Client: The target is a putative beta-D-galactosidase from Eubacteriales, possibly just one domain of it.

Target sequence: MIFDKAQNMAQYYEGAPLLEKCAEFIRIFEAQNLPDGAYEIDGERVFANIQSYRTGPQTPESRFEAHKKYIDVQYIVSGIEKIRWAKLGDLTQVEERYSKGQDIAFYTGDSRFDFVLTKGTFLMLYPQDAHMPGISDEKDVNVRKIVFKIAANG

Starting binder: METEEFFRKLDRFAEKHGPRFYRSIRGFKEAVRELADRNPPEEAAPEIERRMKVFYAWLKSKAAQ

Co-folded model of the target and the binder:
């Protein structure tokens, strides 16, 4: 995983060239005030979802998730979100939806780290990075974020 | 323009320009329905109108690429 401010995103382009398309989209989003929804950026290689929701505490129904086909780049537009992280290999799979054509599986286990994302920060999550999003840091707040999907090579 | 009339306009856009727009049009419709479901019509209507203009401009710009 990579956790940084979006202004530093270019430092990572050599290792993840498609990340530059995410940075370009952020500029378009800010200039045009794009609404929540889904956006194709570069075919099936890069796309984005702009979404809004309220954070909440972890519950017994909370699960870690991971993806095989896509790398997540989660960018906070406004609000504060805690995203819990663990190594995928340290967790127990409880559901997979790959057989249903969805790029997601769900896991239980203990968090290794918690990332507190604020305005203008991003968290890049590779297929081995399991994450539990939507968690309140200190109190429940409204979050607006862009979730980019970047095709994983292999 | 009424929301359902605009949704039909989006469907015609997708028919003309191809399936690469299906994800974005579906996502836009879902976001507008959610906004309308969670807010009084008087508050939702101005924001829906703003979103329709911005989204359609983005679609046209994308189709020109």

Consultant: Every structure and binding effect here is computed rather than measured.

Client: Is the variant with tyrosine in place of the binder's Ala31 and tryptophan in place of its Arg51 worse at binding than the starting design, our incumbent?

Consultant: Yes, it is predicted to be far worse. Ala31, on helix 2, rests against target Asp36, and Arg51, on helix 3, against target Pro35. The variant has no reliable docking position. Big rings may crowd this target loop, but neither swap can be blamed separately.

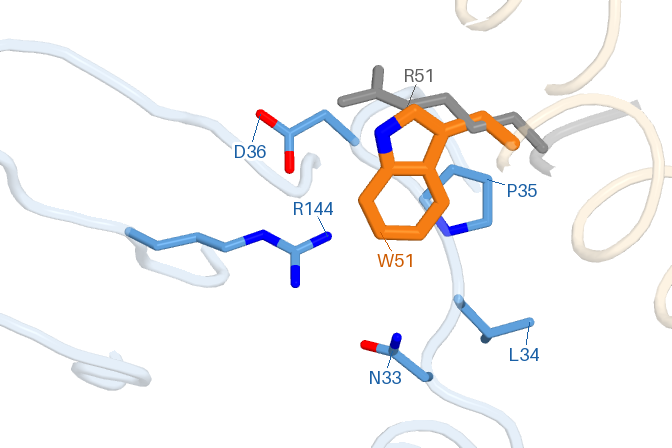
Tryptophan in place of Arg51 near target Pro35 and Asp36, with the old side chain gray, the new one orange and target residues blue. Only one of the repeated predictions is pictured each time, with dashes for its possible hydrogen bonds; the text follows the consensus of the predictions, so the two can differ.

Client: Which way does methionine in place of Phe55 shift affinity?

Consultant: Downward; predicted affinity drops sharply. Phe55, on helix 3, lies against target Tyr39, and with methionine the model finds no convincing complex. A flexible chain probably cannot replace the flat aromatic face.

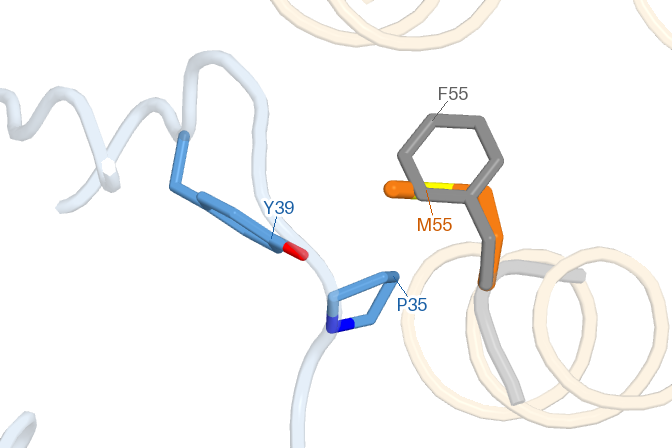
Methionine in place of Phe55, beside target Pro35 and Tyr39.

Client: How is the thermodynamic favourability of binding affected by alanine in place of Phe28?

Consultant: It goes down steeply in the prediction. Phe28 reaches from helix 2 to target Pro35, while the alanine variant has no dependable placement. Aromatic rings pack well on proline, and a methyl group likely leaves that surface uncovered.

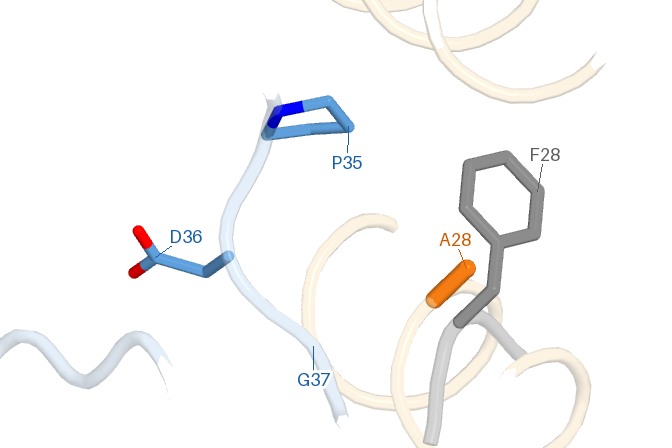
Alanine in place of Phe28, with target Pro35, Asp36 and Gly37.

Client: Would you expect glutamine in place of Ser24, with lysine in place of Arg50, to loosen the binder's hold?

Consultant: Yes, the modelled hold loosens greatly. Ser24, on helix 2, hydrogen-bonds to the target backbone at Ala38 and Glu40, and Arg50, on helix 3, does so at Asn33. No clear binding arrangement survives. Backbone bonds demand precise geometry, which either swap might upset.

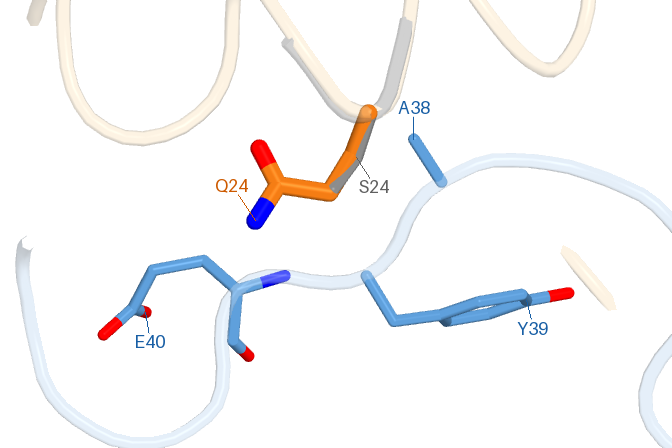
Glutamine in place of Ser24, laid onto the earlier design's pose by target Ala38, Tyr39 and Glu40.

Client: Is the variant with tyrosine in place of Val54 worse than the incumbent?

Consultant: Yes, far worse by prediction. Val54, on helix 3, nestles against target Leu34 and Pro35. With tyrosine the docking becomes uncertain, perhaps because a space suited to a compact hydrophobic group cannot take a long ring.

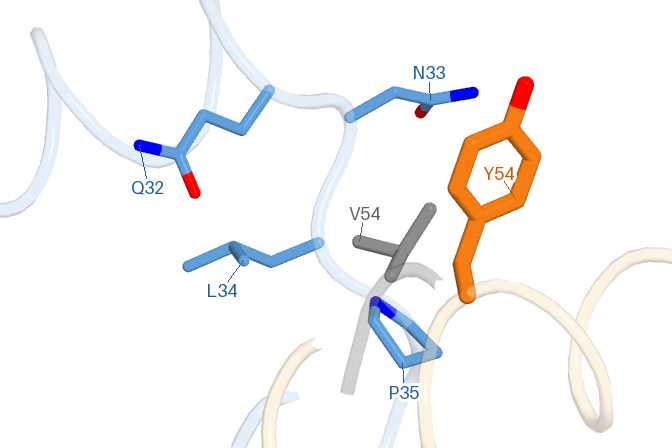
Tyrosine in place of Val54, near target Leu34 and Pro35.

Client: Predict the direction in which glutamate in place of Arg50 shifts affinity.

Consultant: Downward; affinity likely drops a long way. Arginine donates a hydrogen bond to the backbone of target Asn33, and the glutamate variant yields no credible complex. A carboxylate cannot donate that bond, and may also be repelled by nearby target Asp36.

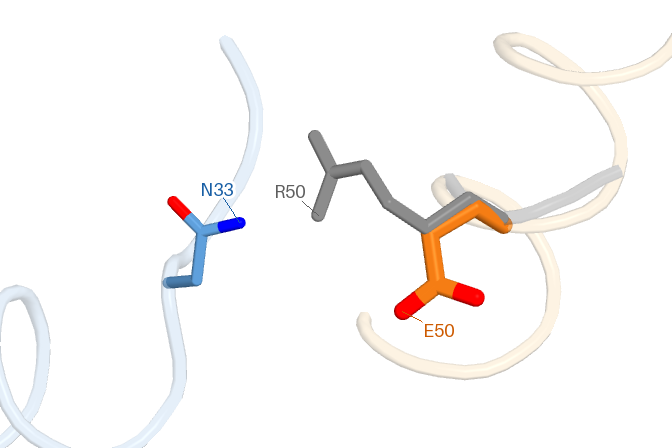
Glutamate in place of Arg50, with target Asn33.

Client: What do glutamate in place of Arg23 and leucine in place of Ala31 do to the favourability of binding?

Consultant: The computed favourability falls heavily. Arg23, on helix 2, lies against target Ala38 and Phe47 and forms a salt bridge with target Glu44. The variant cannot be docked reliably. Glutamate would set like charges together, and leucine may be too bulky beside target Asp36; either could be responsible.

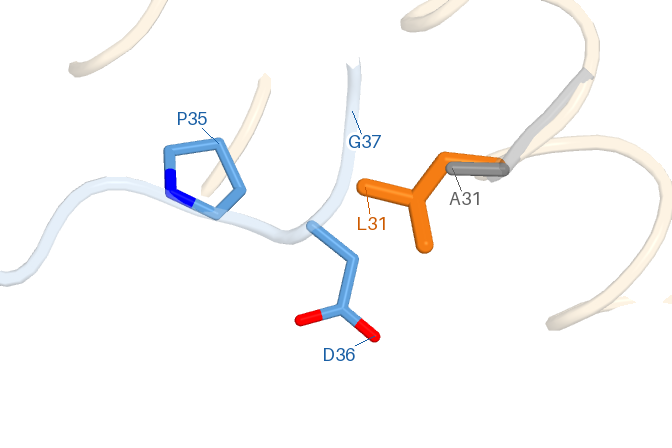
Leucine in place of Ala31, laid onto the earlier design's pose near target Pro35, Asp36 and Gly37.

Client: Would you expect asparagine in place of Ser24 to loosen the hold?

Consultant: Yes, it is expected to loosen considerably. Serine's bonds to the target backbone at Ala38 and Glu40 give way to an uncertain docking. This swap stands alone, so the position itself is sensitive. Asparagine's amide may present its bonding groups in an unsuitable arrangement.

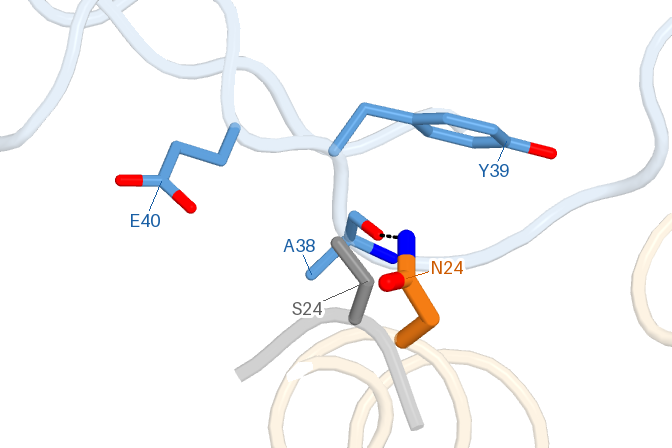
Asparagine in place of Ser24, beside target Ala38, Tyr39 and Glu40.

Client: Is the variant with histidine in place of Arg20 and phenylalanine in place of Arg51 worse than the incumbent?

Consultant: Yes, it is predicted to bind much more weakly. Arg20, on helix 2, only grazes target Glu40, whereas Arg51 leans on target Pro35. The model settles on no complex. The firmer contact makes position 51 the likelier culprit, though the pair cannot establish that.

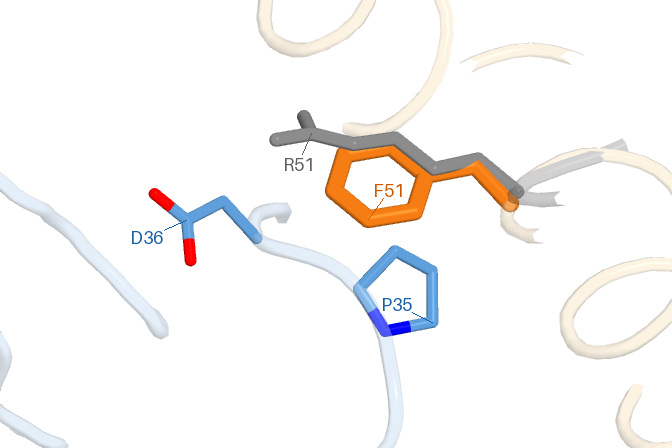
Phenylalanine in place of Arg51, with target Pro35 and Asp36.

Client: Which way does tyrosine in place of Phe55 move affinity?

Consultant: Neither way; affinity is likely about unchanged, and the incumbent stays. Tyrosine keeps the contact with target Tyr39, which, after methionine, suggests that the ring is what matters. Elsewhere, binder Arg23 loses its packing on target Ala38, and binder Ser24 its bond to the backbone of target Glu40.

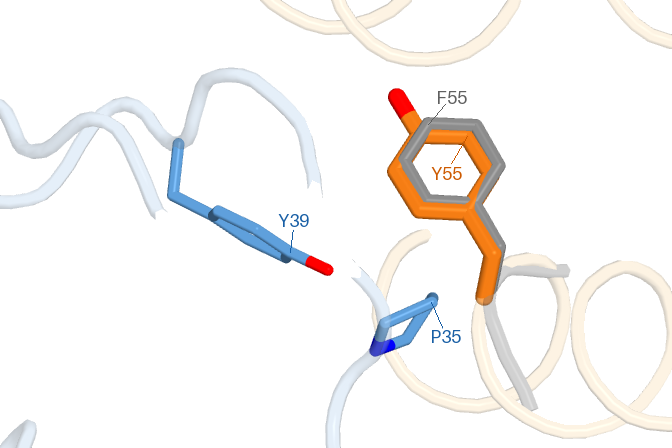
Tyrosine in place of Phe55, next to target Pro35 and Tyr39.

Client: How does lysine in place of Ser61 affect the favourability of binding?

Consultant: It goes up in the prediction, and this variant becomes the incumbent. Ser61, late in helix 3, has no steady target contact, while the longer lysine just brushes target Gln32. Binder Lys62 also gains a hydrogen bond to the backbone of target Glu40, so the benefit may be partly indirect.

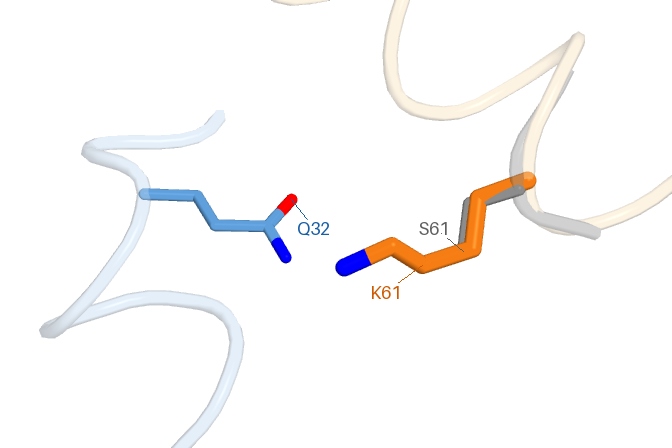
Lysine in place of Ser61, with target Gln32.

Client: Would you expect histidine in place of Arg51 to loosen the hold?

Consultant: Yes, the predicted hold is far looser. Arginine's packing on target Pro35 gives way to no trustworthy placement. All the ring-bearing replacements here fare badly, and this one does so alone. Arginine's flexible chain may fit the proline better, with its charge suiting neighbouring target Asp36.

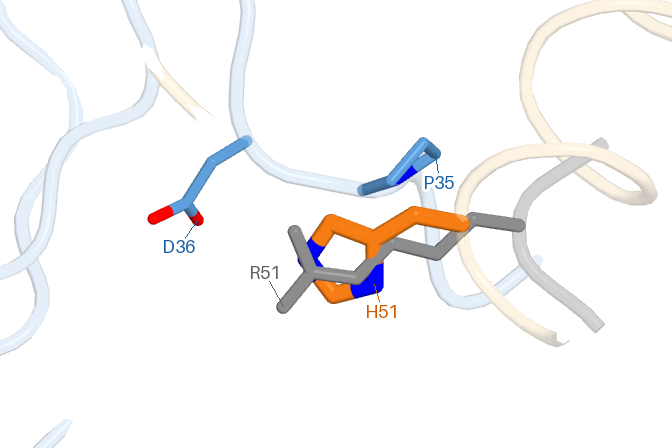
Histidine in place of Arg51, near target Pro35 and Asp36.

Client: Is the variant with aspartate in place of Arg23 and tyrosine in place of Arg50 worse than the incumbent?

Consultant: Yes, the model makes it far worse, with no well-defined complex. Aspartate cannot keep Arg23's salt bridge to target Glu44, and tyrosine may miss the backbone of target Asn33 that Arg50 reaches. Losing positive charge beside an acidic surface plausibly hurts, but the swaps' shares are unknown.

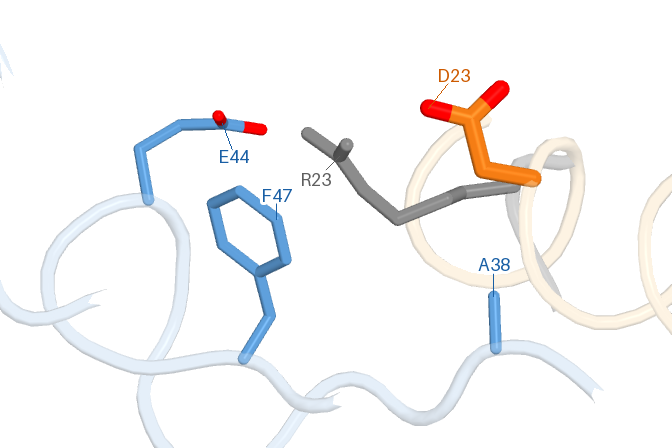
Aspartate in place of Arg23, laid onto the earlier design's pose by target Ala38, Glu44 and Phe47.

Client: Predict how asparagine in place of His17, with tyrosine in place of Trp58, shifts affinity.

Consultant: Upward; affinity likely rises, and both swaps carry forward. Position 17, on helix 1, makes no lasting target contact with either residue. On helix 3, Tyr58 packs against target Leu34 and Tyr39 as tryptophan does, while binder Val54 loses touch with target Pro35. The smaller ring appears sufficient, but the contacts neither explain the gain nor assign it to either swap.

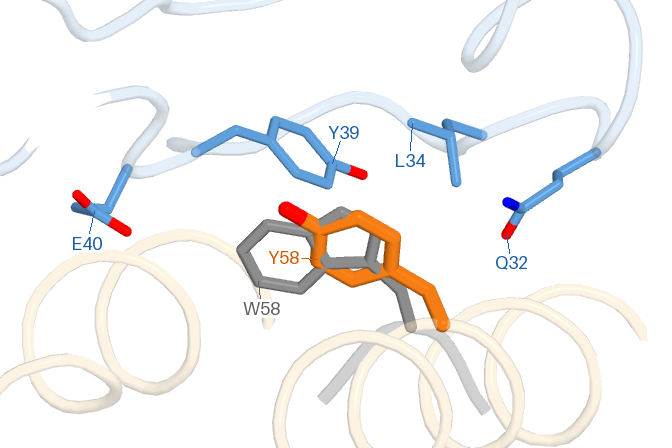
Tyrosine in place of Trp58, among target Gln32, Leu34, Tyr39 and Glu40.

Client: How is the favourability of binding affected by valine in place of Ile25?

Consultant: It is computed to go up, giving a new incumbent. Neither residue at this helix 2 position steadily touches the target, so contacts offer no explanation. A smaller side chain might subtly adjust how the binder's helices pack.

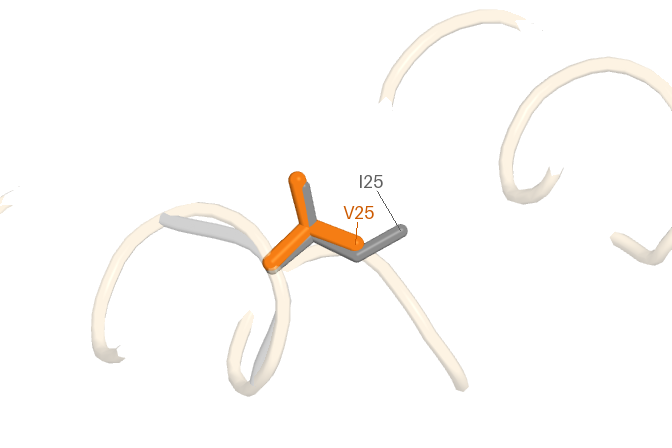
Valine in place of Ile25, with no target residue close enough to be drawn.

Client: Would you expect aspartate in place of Ser24, with arginine in place of Lys62, to loosen the hold?

Consultant: No, the predicted hold tightens, and both swaps join the incumbent. Ser24 by now bonds to the target backbone only at Ala38; Asp24 instead bonds to it at Glu40 and packs against target Tyr39. On helix 3, Arg62 merely skims target Glu40, giving up Lys62's salt bridge and backbone bond there. Binder Arg23 gains contact with target Glu40, and binder Tyr58 with target Ile28.

Client: Why would aspartate differ from the similarly sized asparagine?

Consultant: Its charged oxygens may accept a backbone hydrogen bond more effectively. However, the surrounding binder has changed, and Arg62 arrives with it, so aspartate cannot take sole credit.

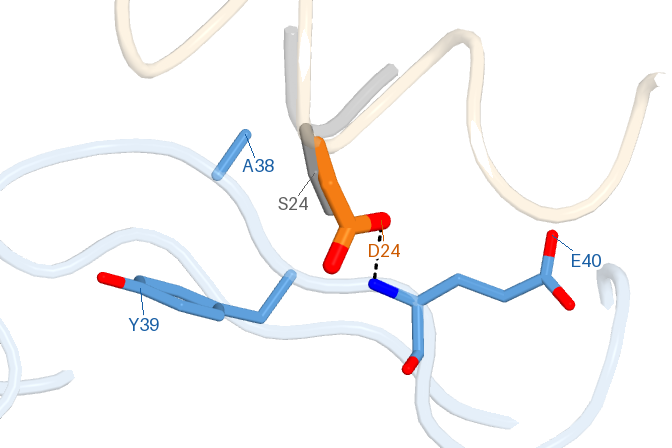
Aspartate in place of Ser24, beside target Ala38, Tyr39 and Glu40.

Client: Is the variant with leucine in place of Lys60 and serine in place of Lys61 worse than the incumbent?

Consultant: Yes, far worse in the prediction, with docking left uncertain. Lys60, on helix 3, has no steady target contact, and Lys61 only brushes target Gln32. The serine undoes an earlier gain, and both swaps remove positive charge, but such light contacts do not explain so large a drop.

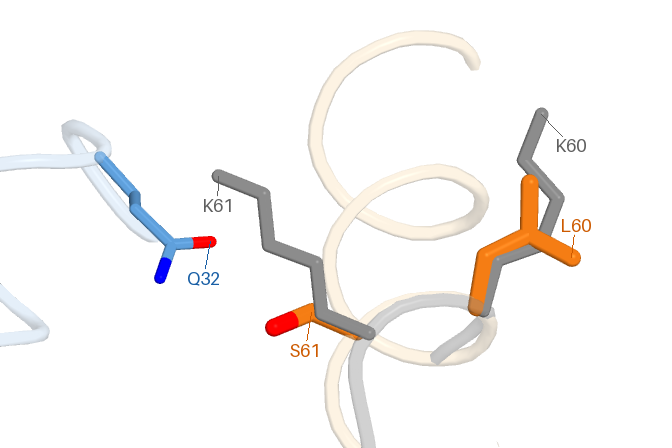
Serine in place of Lys61 and leucine in place of Lys60, laid onto the earlier design's pose near target Gln32.

Client: In which direction does glutamate in place of Gly27 shift affinity?

Consultant: Downward; affinity likely plunges. Gly27, on helix 2, lightly touches target Gly37 and Ala38, and the glutamate variant finds no secure placement. Having no side chain probably lets the helix approach closely, whereas glutamate adds bulk and negative charge near target Asp36.

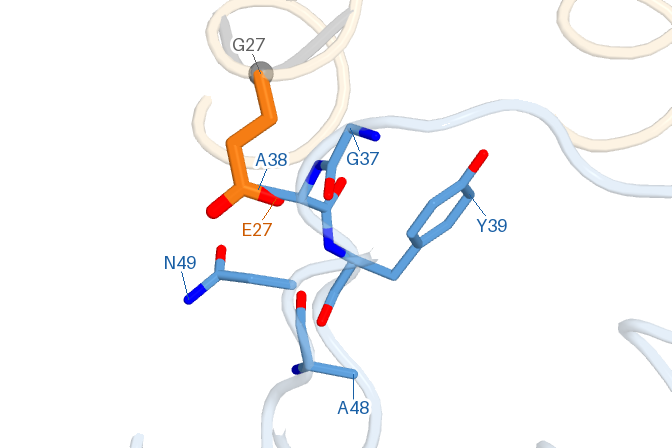
Glutamate in place of Gly27, near target Gly37, Ala38 and Tyr39.

Client: Which design comes out best, and what does this target want?

Consultant: The best carries Asn17, Asp24, Val25, Tyr58, Lys61 and Arg62. It is predicted to bind far better than the start, with a confidently modelled interface.

Final binder: METEEFFRKLDRFAEKNGPRFYRDVRGFKEAVRELADRNPPEEAAPEIERRMKVFYAYLKKRAAQ

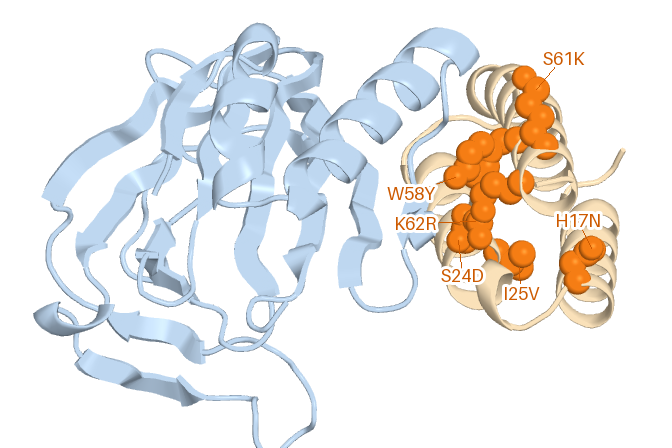
The whole final complex, with the target pale blue, the binder pale orange and side chains that differ from the start as orange spheres.

Consultant: The predictions favor aromatic rings over the target's hydrophobic patch: binder Phe28 on target Pro35, Phe55 on target Pro35 and Tyr39, and Tyr58 on target Ile28, Leu34 and Tyr39. They favor binder Arg23 pairing with target Glu44 while lying against target Ala38, Glu40 and Phe47, and binder Arg51 resting on target Pro35. Binder position 24 suits a short side chain that bonds to the target backbone, either serine or, alongside Arg62, aspartate.

They also favor keeping the binder small at Gly27 and Ala31, and retaining Lys61, Arg50 and Val54, although these last three are not among the final design's main contacts. In the binder, they argue against losing the rings at 28 or 55, adding rings at 51 or 54, placing amides at 24, and introducing acids at 27, 50 or, less certainly, 23.